# Mutations in a minibinder against a dioxygenase LigA domain protein

The starting design is a helical minibinder of 92 residues that lays its first two helices against a largely helical face of its target, an extradiol ring-cleavage dioxygenase LigAB LigA subunit domain-containing protein from a Hyphomicrobiales bacterium. All structures and outcomes here come from computed predictions of the interface, not from binding measurements.

Target sequence: MSAYQINKLCHRVYHDIPFREAVKADPANAVKDWPLTDEQRKALLEGDVKRLYEWGTHPFLLAHFTRWGLFGLTPALYAERIKDAKDPVV

Starting design: SDFDEAFRRFFARNFDSFMAYFRREIREVRRRSSGSGSESEEDELEELIREMIDAFEFFINEISGAFGGGISEEFKEEVVEFFIEELERFLQ

Co-folded model of the target and the binder:
């Protein structure tokens, strides 16, 4: 399983205003046809940045979601959820 | 401080993967354009580089502050300077 499709989605919301607005309006519908596993889709819809990061999503790209409050994310919530990820320790 | 050290490790580990992602995207743009250097290729490359800079700046300015009270202004300046040097090397 590759995080590449999640990275592409992060990139897409940065450049594609209609898609970004669709994610705001109905996040489950906006991502339902993306080539994601059920587990990836669930983590995305829950804003589970820790798990997304641990699967290999780039944190600088993942931060794009917080720019527009996508999937319920803010900069503060992002930082709170990712600081205990396995890879960034002490 | 412990916070600065933790953020420093997080940043260092993820910087390389960030640059690798954009190196792949730049390669794909050039492959689609056959490396012609057309205006369309140059516009796409410029947009990718702008995204790299924006993503980095946003993370440093907006996300890093949320890591337990933020990083010092001096440390921010060091990281920005490092990023600019690496970006210049990356684009050669």

Binder Phe10, Phe11, Phe18, Tyr21, Phe22 and Phe59 gather around a hydrophobic stretch of the target formed by Pro59, Phe60 and Leu61. Along helix 2, binder Glu47, Glu51 and Asp54 face target His11, Tyr14 and His15, while binder Ile63 and Phe67 cover the target helix from Pro75 to Lys83. Each variant is made from, and compared with, the best design so far, called the parent.

## Glutamate 25 to glutamine and alanine 66 to lysine

Binder Glu25 forms a hydrogen bond with target Tyr4 and a salt bridge with Lys8, while binder Ala66 grazes target Pro75, Ala76 and Ala79. The pair of mutations is predicted to be highly damaging. No reliable bound arrangement emerges. Losing the charge pair or crowding a lysine against the target could be responsible, but the effects cannot be separated.

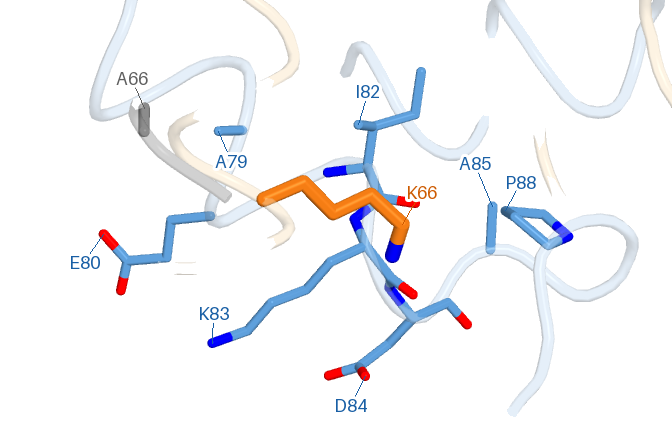
Alanine 66 to lysine, overlaid on the parent's pose near target Ala79, Ile82 and Lys83, with the old side chain gray, the new one orange and target residues blue. Each close-up shows one of several predicted models, with close polar atoms joined by dashes; the discussion ignores those that don't recur across predictions.

## Arginine 24 to histidine and glutamate 62 to asparagine

Binder Arg24 rests against target Tyr4, and binder Glu62 only brushes target Pro75. This variant is predicted to be tolerated, with no real gain, so the parent stays. The histidine keeps the contact with target Tyr4 and adds a hydrogen bond to it, and the asparagine remains peripheral. Both positions seem to have some latitude for polar residues.

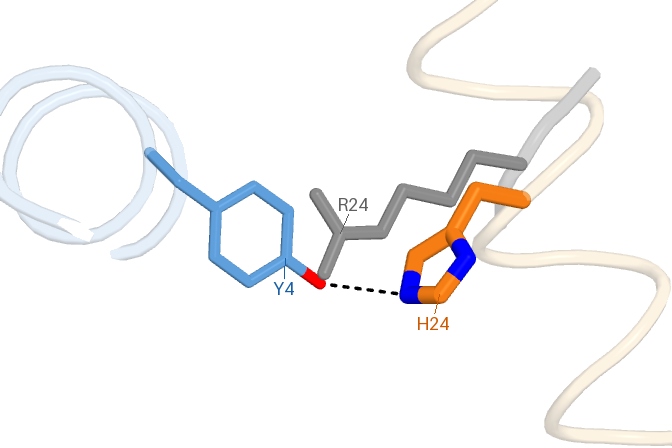
Arginine 24 to histidine, beside target Tyr4.

## Phenylalanine 18 to valine

Binder Phe18, in helix 1, lies against target Phe60. Valine here is predicted to be harmful. It still reaches that ring, but binder Glu51 loses its hydrogen bonds to target His15 and His64. A small, beta-branched residue may fill the space poorly and let the helices shift.

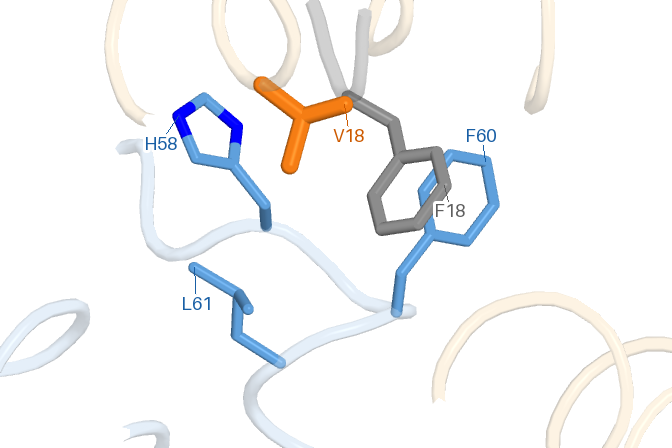
Phenylalanine 18 to valine, with target His58, Phe60 and Leu61.

## Alanine 55 to proline and phenylalanine 56 to tyrosine

In helix 2, binder Ala55 sits against target Phe60, which binder Phe56 scarcely reaches. Together the mutations are predicted to be damaging. The variant cannot be placed on the target with confidence. Proline is a plausible cause because it interrupts helical hydrogen bonding, although the tyrosine may contribute.

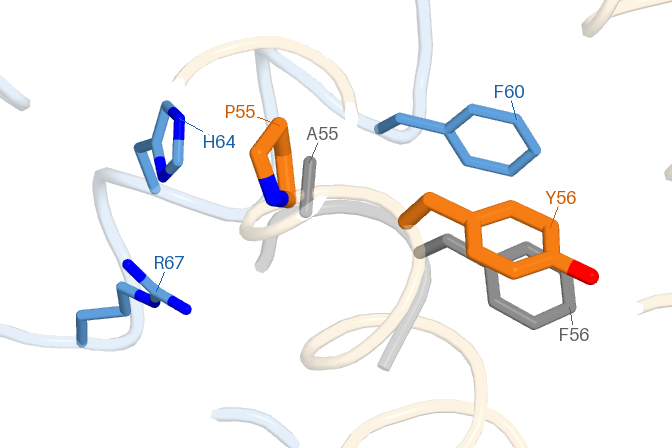
Alanine 55 to proline and phenylalanine 56 to tyrosine, near target Phe60, His64 and Arg67.

## Phenylalanine 56 to lysine and glutamate 62 to alanine

Binder Phe56 and Glu62 make only glancing contact, with target Phe60 and Pro75 respectively. Replacing both is predicted to be harmful, and the binding mode becomes uncertain. The old contacts do not explain this. One possibility is that the phenylalanine supports the binder's own core, where a charge would fit badly.

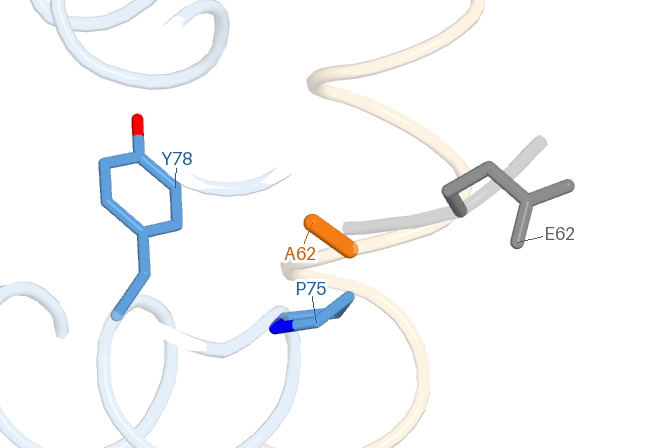
Glutamate 62 to alanine, near target Pro75 and Tyr78.

## Phenylalanine 18 to leucine and phenylalanine 58 to tyrosine

Binder Phe18 touches target Phe60, and binder Phe58 leans on target Ala63 and Arg67. The combination is predicted to be harmless but no better, and it is not carried forward. Both new residues keep those contacts, and the tyrosine adds hydrogen bonds to target Thr66 and the backbone of Arg67. Leucine, larger than valine and better suited to a helix, may be an adequate substitute, though the tyrosine could be masking a cost.

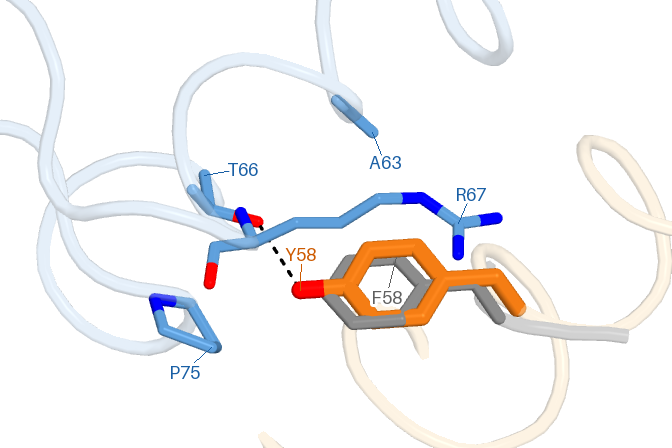
Phenylalanine 58 to tyrosine, with target Ala63, Thr66 and Arg67.

## Glutamate 25 to asparagine and alanine 55 to proline

Binder Glu25 makes polar links to target Tyr4 and Lys8, and binder Ala55 meets target Phe60. The variant is predicted to be damaging, with no dependable model of the complex. A distorted helix 2 and a lost salt bridge are both reasonable explanations, and neither is tested alone.

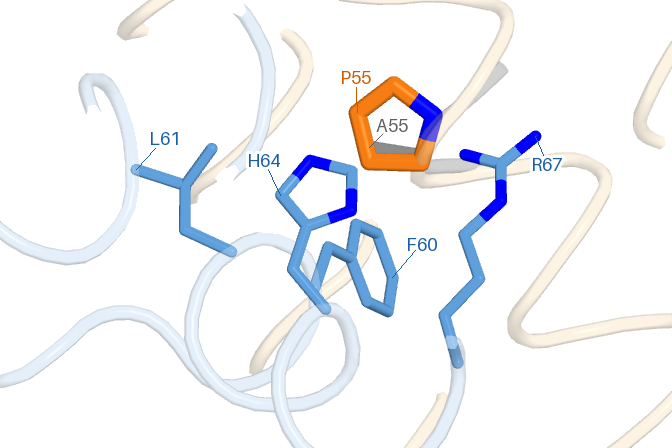
Alanine 55 to proline, near target Phe60, Leu61 and His64.

## Serine 17 to arginine and glutamate 51 to phenylalanine

Binder Ser17 hydrogen-bonds to target His58. Binder Glu51 lies against target Tyr14 and hydrogen-bonds to His11, His15 and His64. The two mutations are predicted to be advantageous, and this variant becomes the parent.

The arginine runs along target His58 and hydrogen-bonds to the backbone of Gly56. The phenylalanine settles among target His11, Tyr14 and Leu61, while binder Glu47 picks up a hydrogen bond to target His11. An aromatic ring may suit this site because it extends the hydrophobic interface without burying a charge, but either mutation could supply the gain.

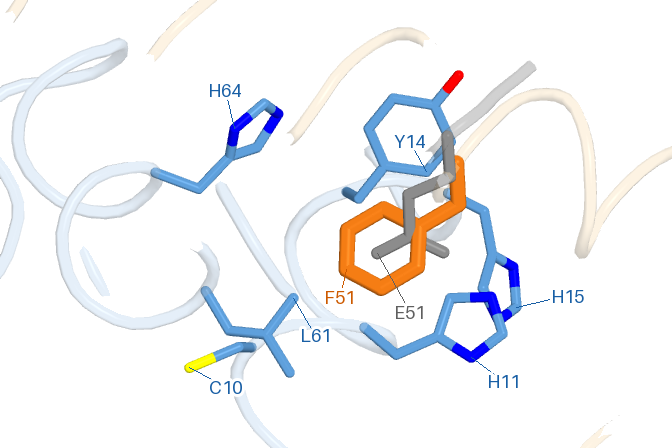
Glutamate 51 to phenylalanine, among target His11, Tyr14, Leu61 and His64.

## Asparagine 14 to glutamate

In the new parent, binder Asn14 hydrogen-bonds to target Tyr53, has a backbone hydrogen bond with His58, and touches Pro59 and Phe60. Glutamate is predicted to be harmful. It retains target Tyr53 and Pro59 but loses His58 and Phe60, and binder Phe18 also parts from target His58. A short, neutral amide probably fits this hydrophobic border better than a longer, charged side chain.

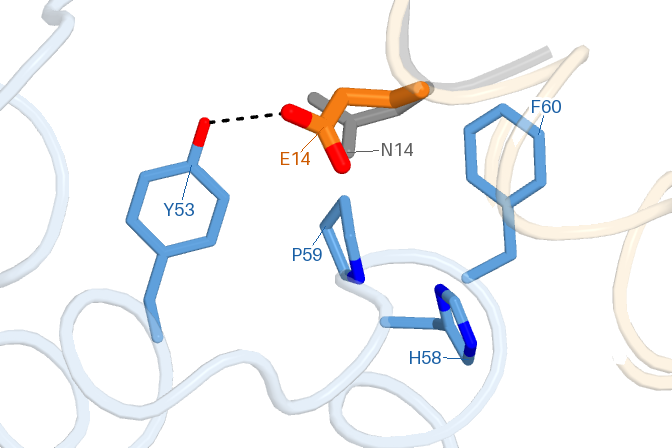
Asparagine 14 to glutamate, with target Tyr53, His58, Pro59 and Phe60.

## Glutamate 62 to isoleucine

Binder Glu62 sits at the rim, just within reach of target Pro75. The mutation is predicted to be damaging. Isoleucine makes new contact with target Ala63, Pro75 and Tyr78, but binder Ile63 loses target Thr66 and binder Phe67 loses target Tyr78. It may be competing with neighbors that already cover this surface.

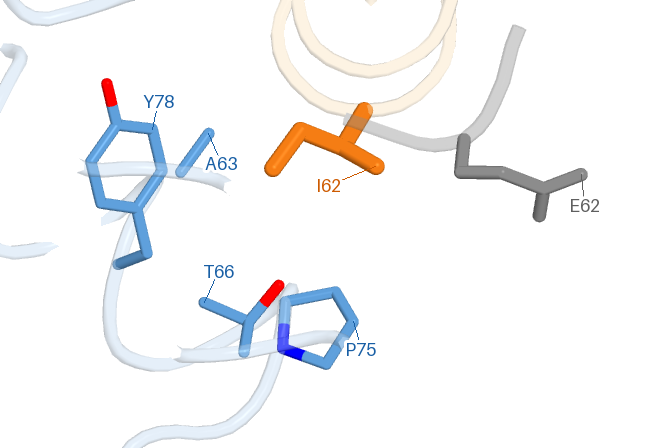
Glutamate 62 to isoleucine, near target Ala63, Thr66, Pro75 and Tyr78.

## Glutamate 88 to arginine

Binder Glu88, in helix 3, has no lasting contact with the target. Reversing its charge is predicted to be harmless, and the parent is retained. Arginine makes no lasting contact either, which likely explains the neutral result.

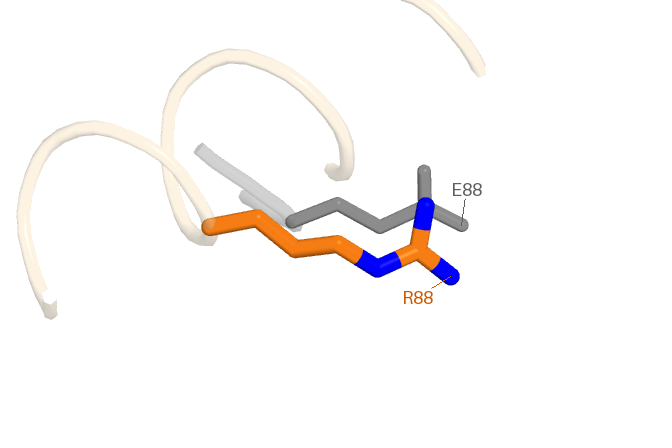
Glutamate 88 to arginine, with no target residue near enough to draw.

## Aspartate 54 to tyrosine

Binder Asp54 touches target Tyr14 and forms a hydrogen bond with it. Tyrosine in its place is predicted to be harmful. The ring spreads over target Tyr14, His64 and Arg67 and hydrogen-bonds to that arginine, but the original hydrogen bond disappears. A small acid may better suit a spot between a hydroxyl and a positive charge.

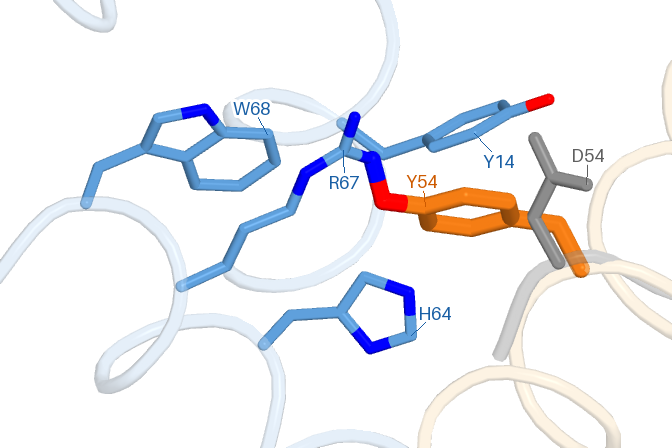
Aspartate 54 to tyrosine, with target Tyr14, His64 and Arg67.

## Glutamate 47 to threonine and alanine 55 to glutamate

Binder Glu47 hydrogen-bonds to target His11 and rests on His15, while binder Ala55 now only skims target Phe60, Leu61 and His64. This variant is predicted to be severely damaging. The threonine makes no persistent contact, and the new glutamate presses against target Leu61 and His64, hydrogen-bonding to the latter. Both the lost histidine contacts and a partly buried charge may contribute.

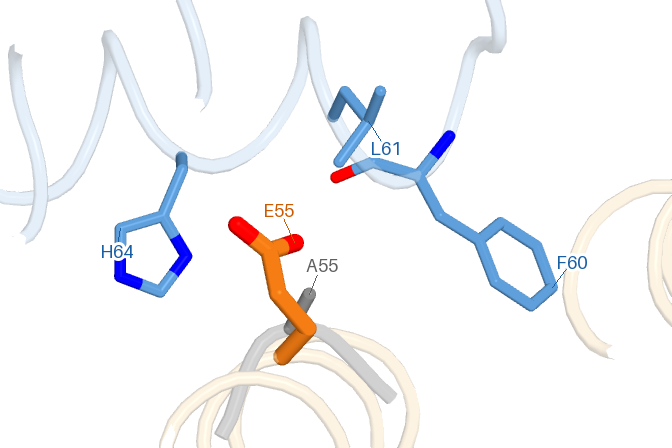
Alanine 55 to glutamate, beside target Phe60, Leu61 and His64.

## Phenylalanine 51 to glutamine

Binder Phe51 lies among target His11, Tyr14 and Leu61. The change to glutamine is predicted to be harmful. Glutamine hydrogen-bonds to target His11 and touches Tyr14 and His15, but no longer reaches Leu61, and binder Glu47 loses its bond to target His11. This single mutation suggests that the ring is useful in itself, though it leaves the value of binder Arg17 unresolved.

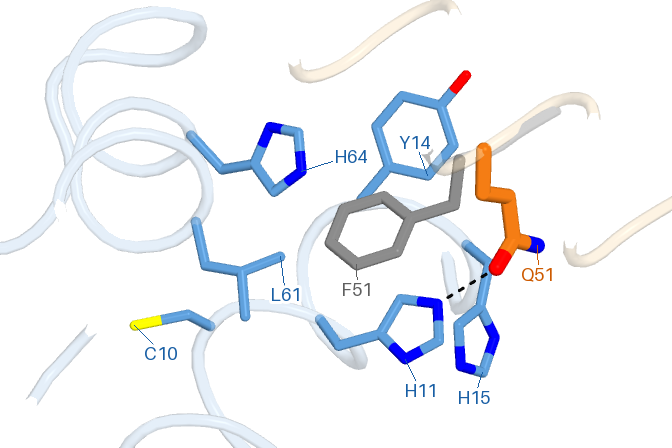
Phenylalanine 51 to glutamine, among target His11, Tyr14, His15 and Leu61.

## Alanine 55 to serine

The methyl group of binder Ala55 makes only light contact with target Phe60, Leu61 and His64. Serine is predicted to be helpful and is carried into the new parent. It sits against target His64 and hydrogen-bonds to it. Binder Phe51 now also reaches that histidine, and binder Glu47 gains a hydrogen bond to target His15. The hydroxyl probably provides a polar partner without the bulk or charge of glutamate.

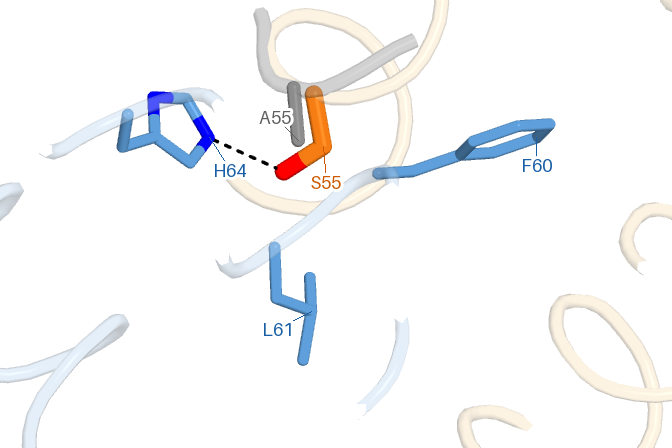
Alanine 55 to serine, beside target Phe60, Leu61 and His64.

## Phenylalanine 11 to methionine and glutamate 62 to isoleucine

Binder Phe11 rests on target Phe60, and binder Glu62 grazes target Pro75. The pair is predicted to be very harmful. Methionine still touches target Phe60 and isoleucine meets Tyr78, but binder Phe10 loses target Pro59, and binder Phe18 and Glu47 lose hydrogen bonds with target His58 and His15 respectively. Isoleucine alone is unfavorable in the previous parent, and removing an aromatic ring may add to that cost.

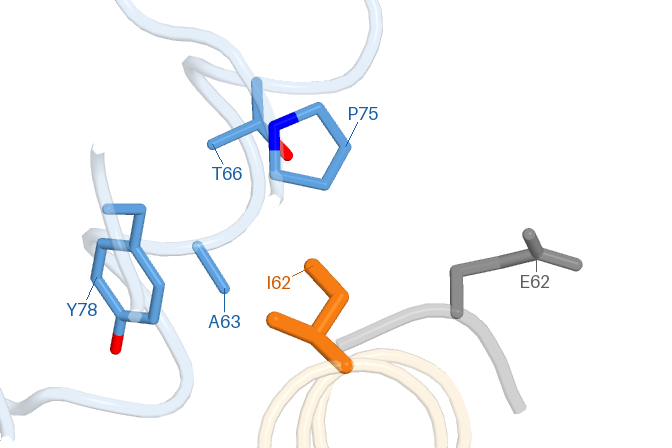
Glutamate 62 to isoleucine, with target Ala63, Thr66, Pro75 and Tyr78.

## The design with Arg17, Phe51 and Ser55

The best design carries serine 17 to arginine, glutamate 51 to phenylalanine and alanine 55 to serine. Together these mutations are predicted to be highly advantageous over the start, and the interface is modelled with confidence.

Final design: SDFDEAFRRFFARNFDRFMAYFRREIREVRRRSSGSGSESEEDELEELIRFMIDSFEFFINEISGAFGGGISEEFKEEVVEFFIEELERFLQ

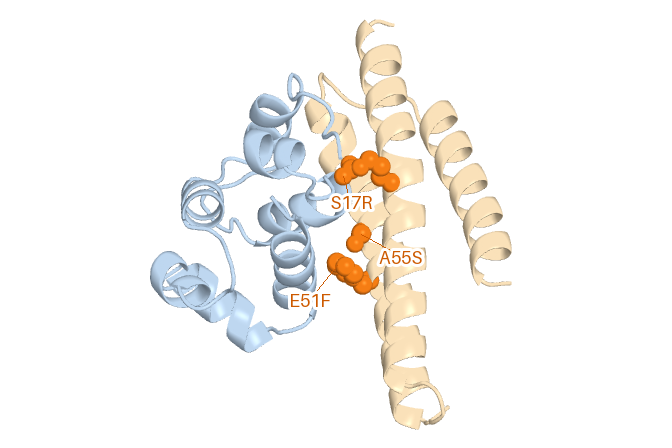
The whole final complex, with the target pale blue, the binder pale orange and the side chains that differ from the start as orange spheres.

## What this target wants from a binder

The predictions favor a broad hydrophobic face. Binder Phe10, Phe11, Phe18, Tyr21, Phe22 and Phe59 surround target Pro59, Phe60 and Leu61, while binder Ile63 and Phe67 cover the area around target Tyr78. Several of these are never varied, so their importance rests on modelled contacts alone. At binder position 51, an aromatic ring reaching target Tyr14 and Leu61 is preferred to glutamine. Leucine at 18 and tyrosine at 58 are accepted together.

Around that face, the predictions favor closely fitted polar residues: a neutral Asn14 for target Tyr53, a short acidic Asp54 for target Tyr14, and a small Ser55 for target His64. The best model also pairs binder Arg17 with the target Gly56 backbone, binder Glu25 with target Lys8, and binder Glu47 with target His11 and His15, although none of these is tested alone.

The predictions disfavor valine at binder position 18, glutamate at 14, tyrosine at 54 and isoleucine at 62. Paired mutations also caution against proline or glutamate at 55, lysine at 56 or 66, methionine at 11, and removing the acids at 25 or 47. Added contact does not by itself improve predicted binding, particularly when it displaces existing interactions.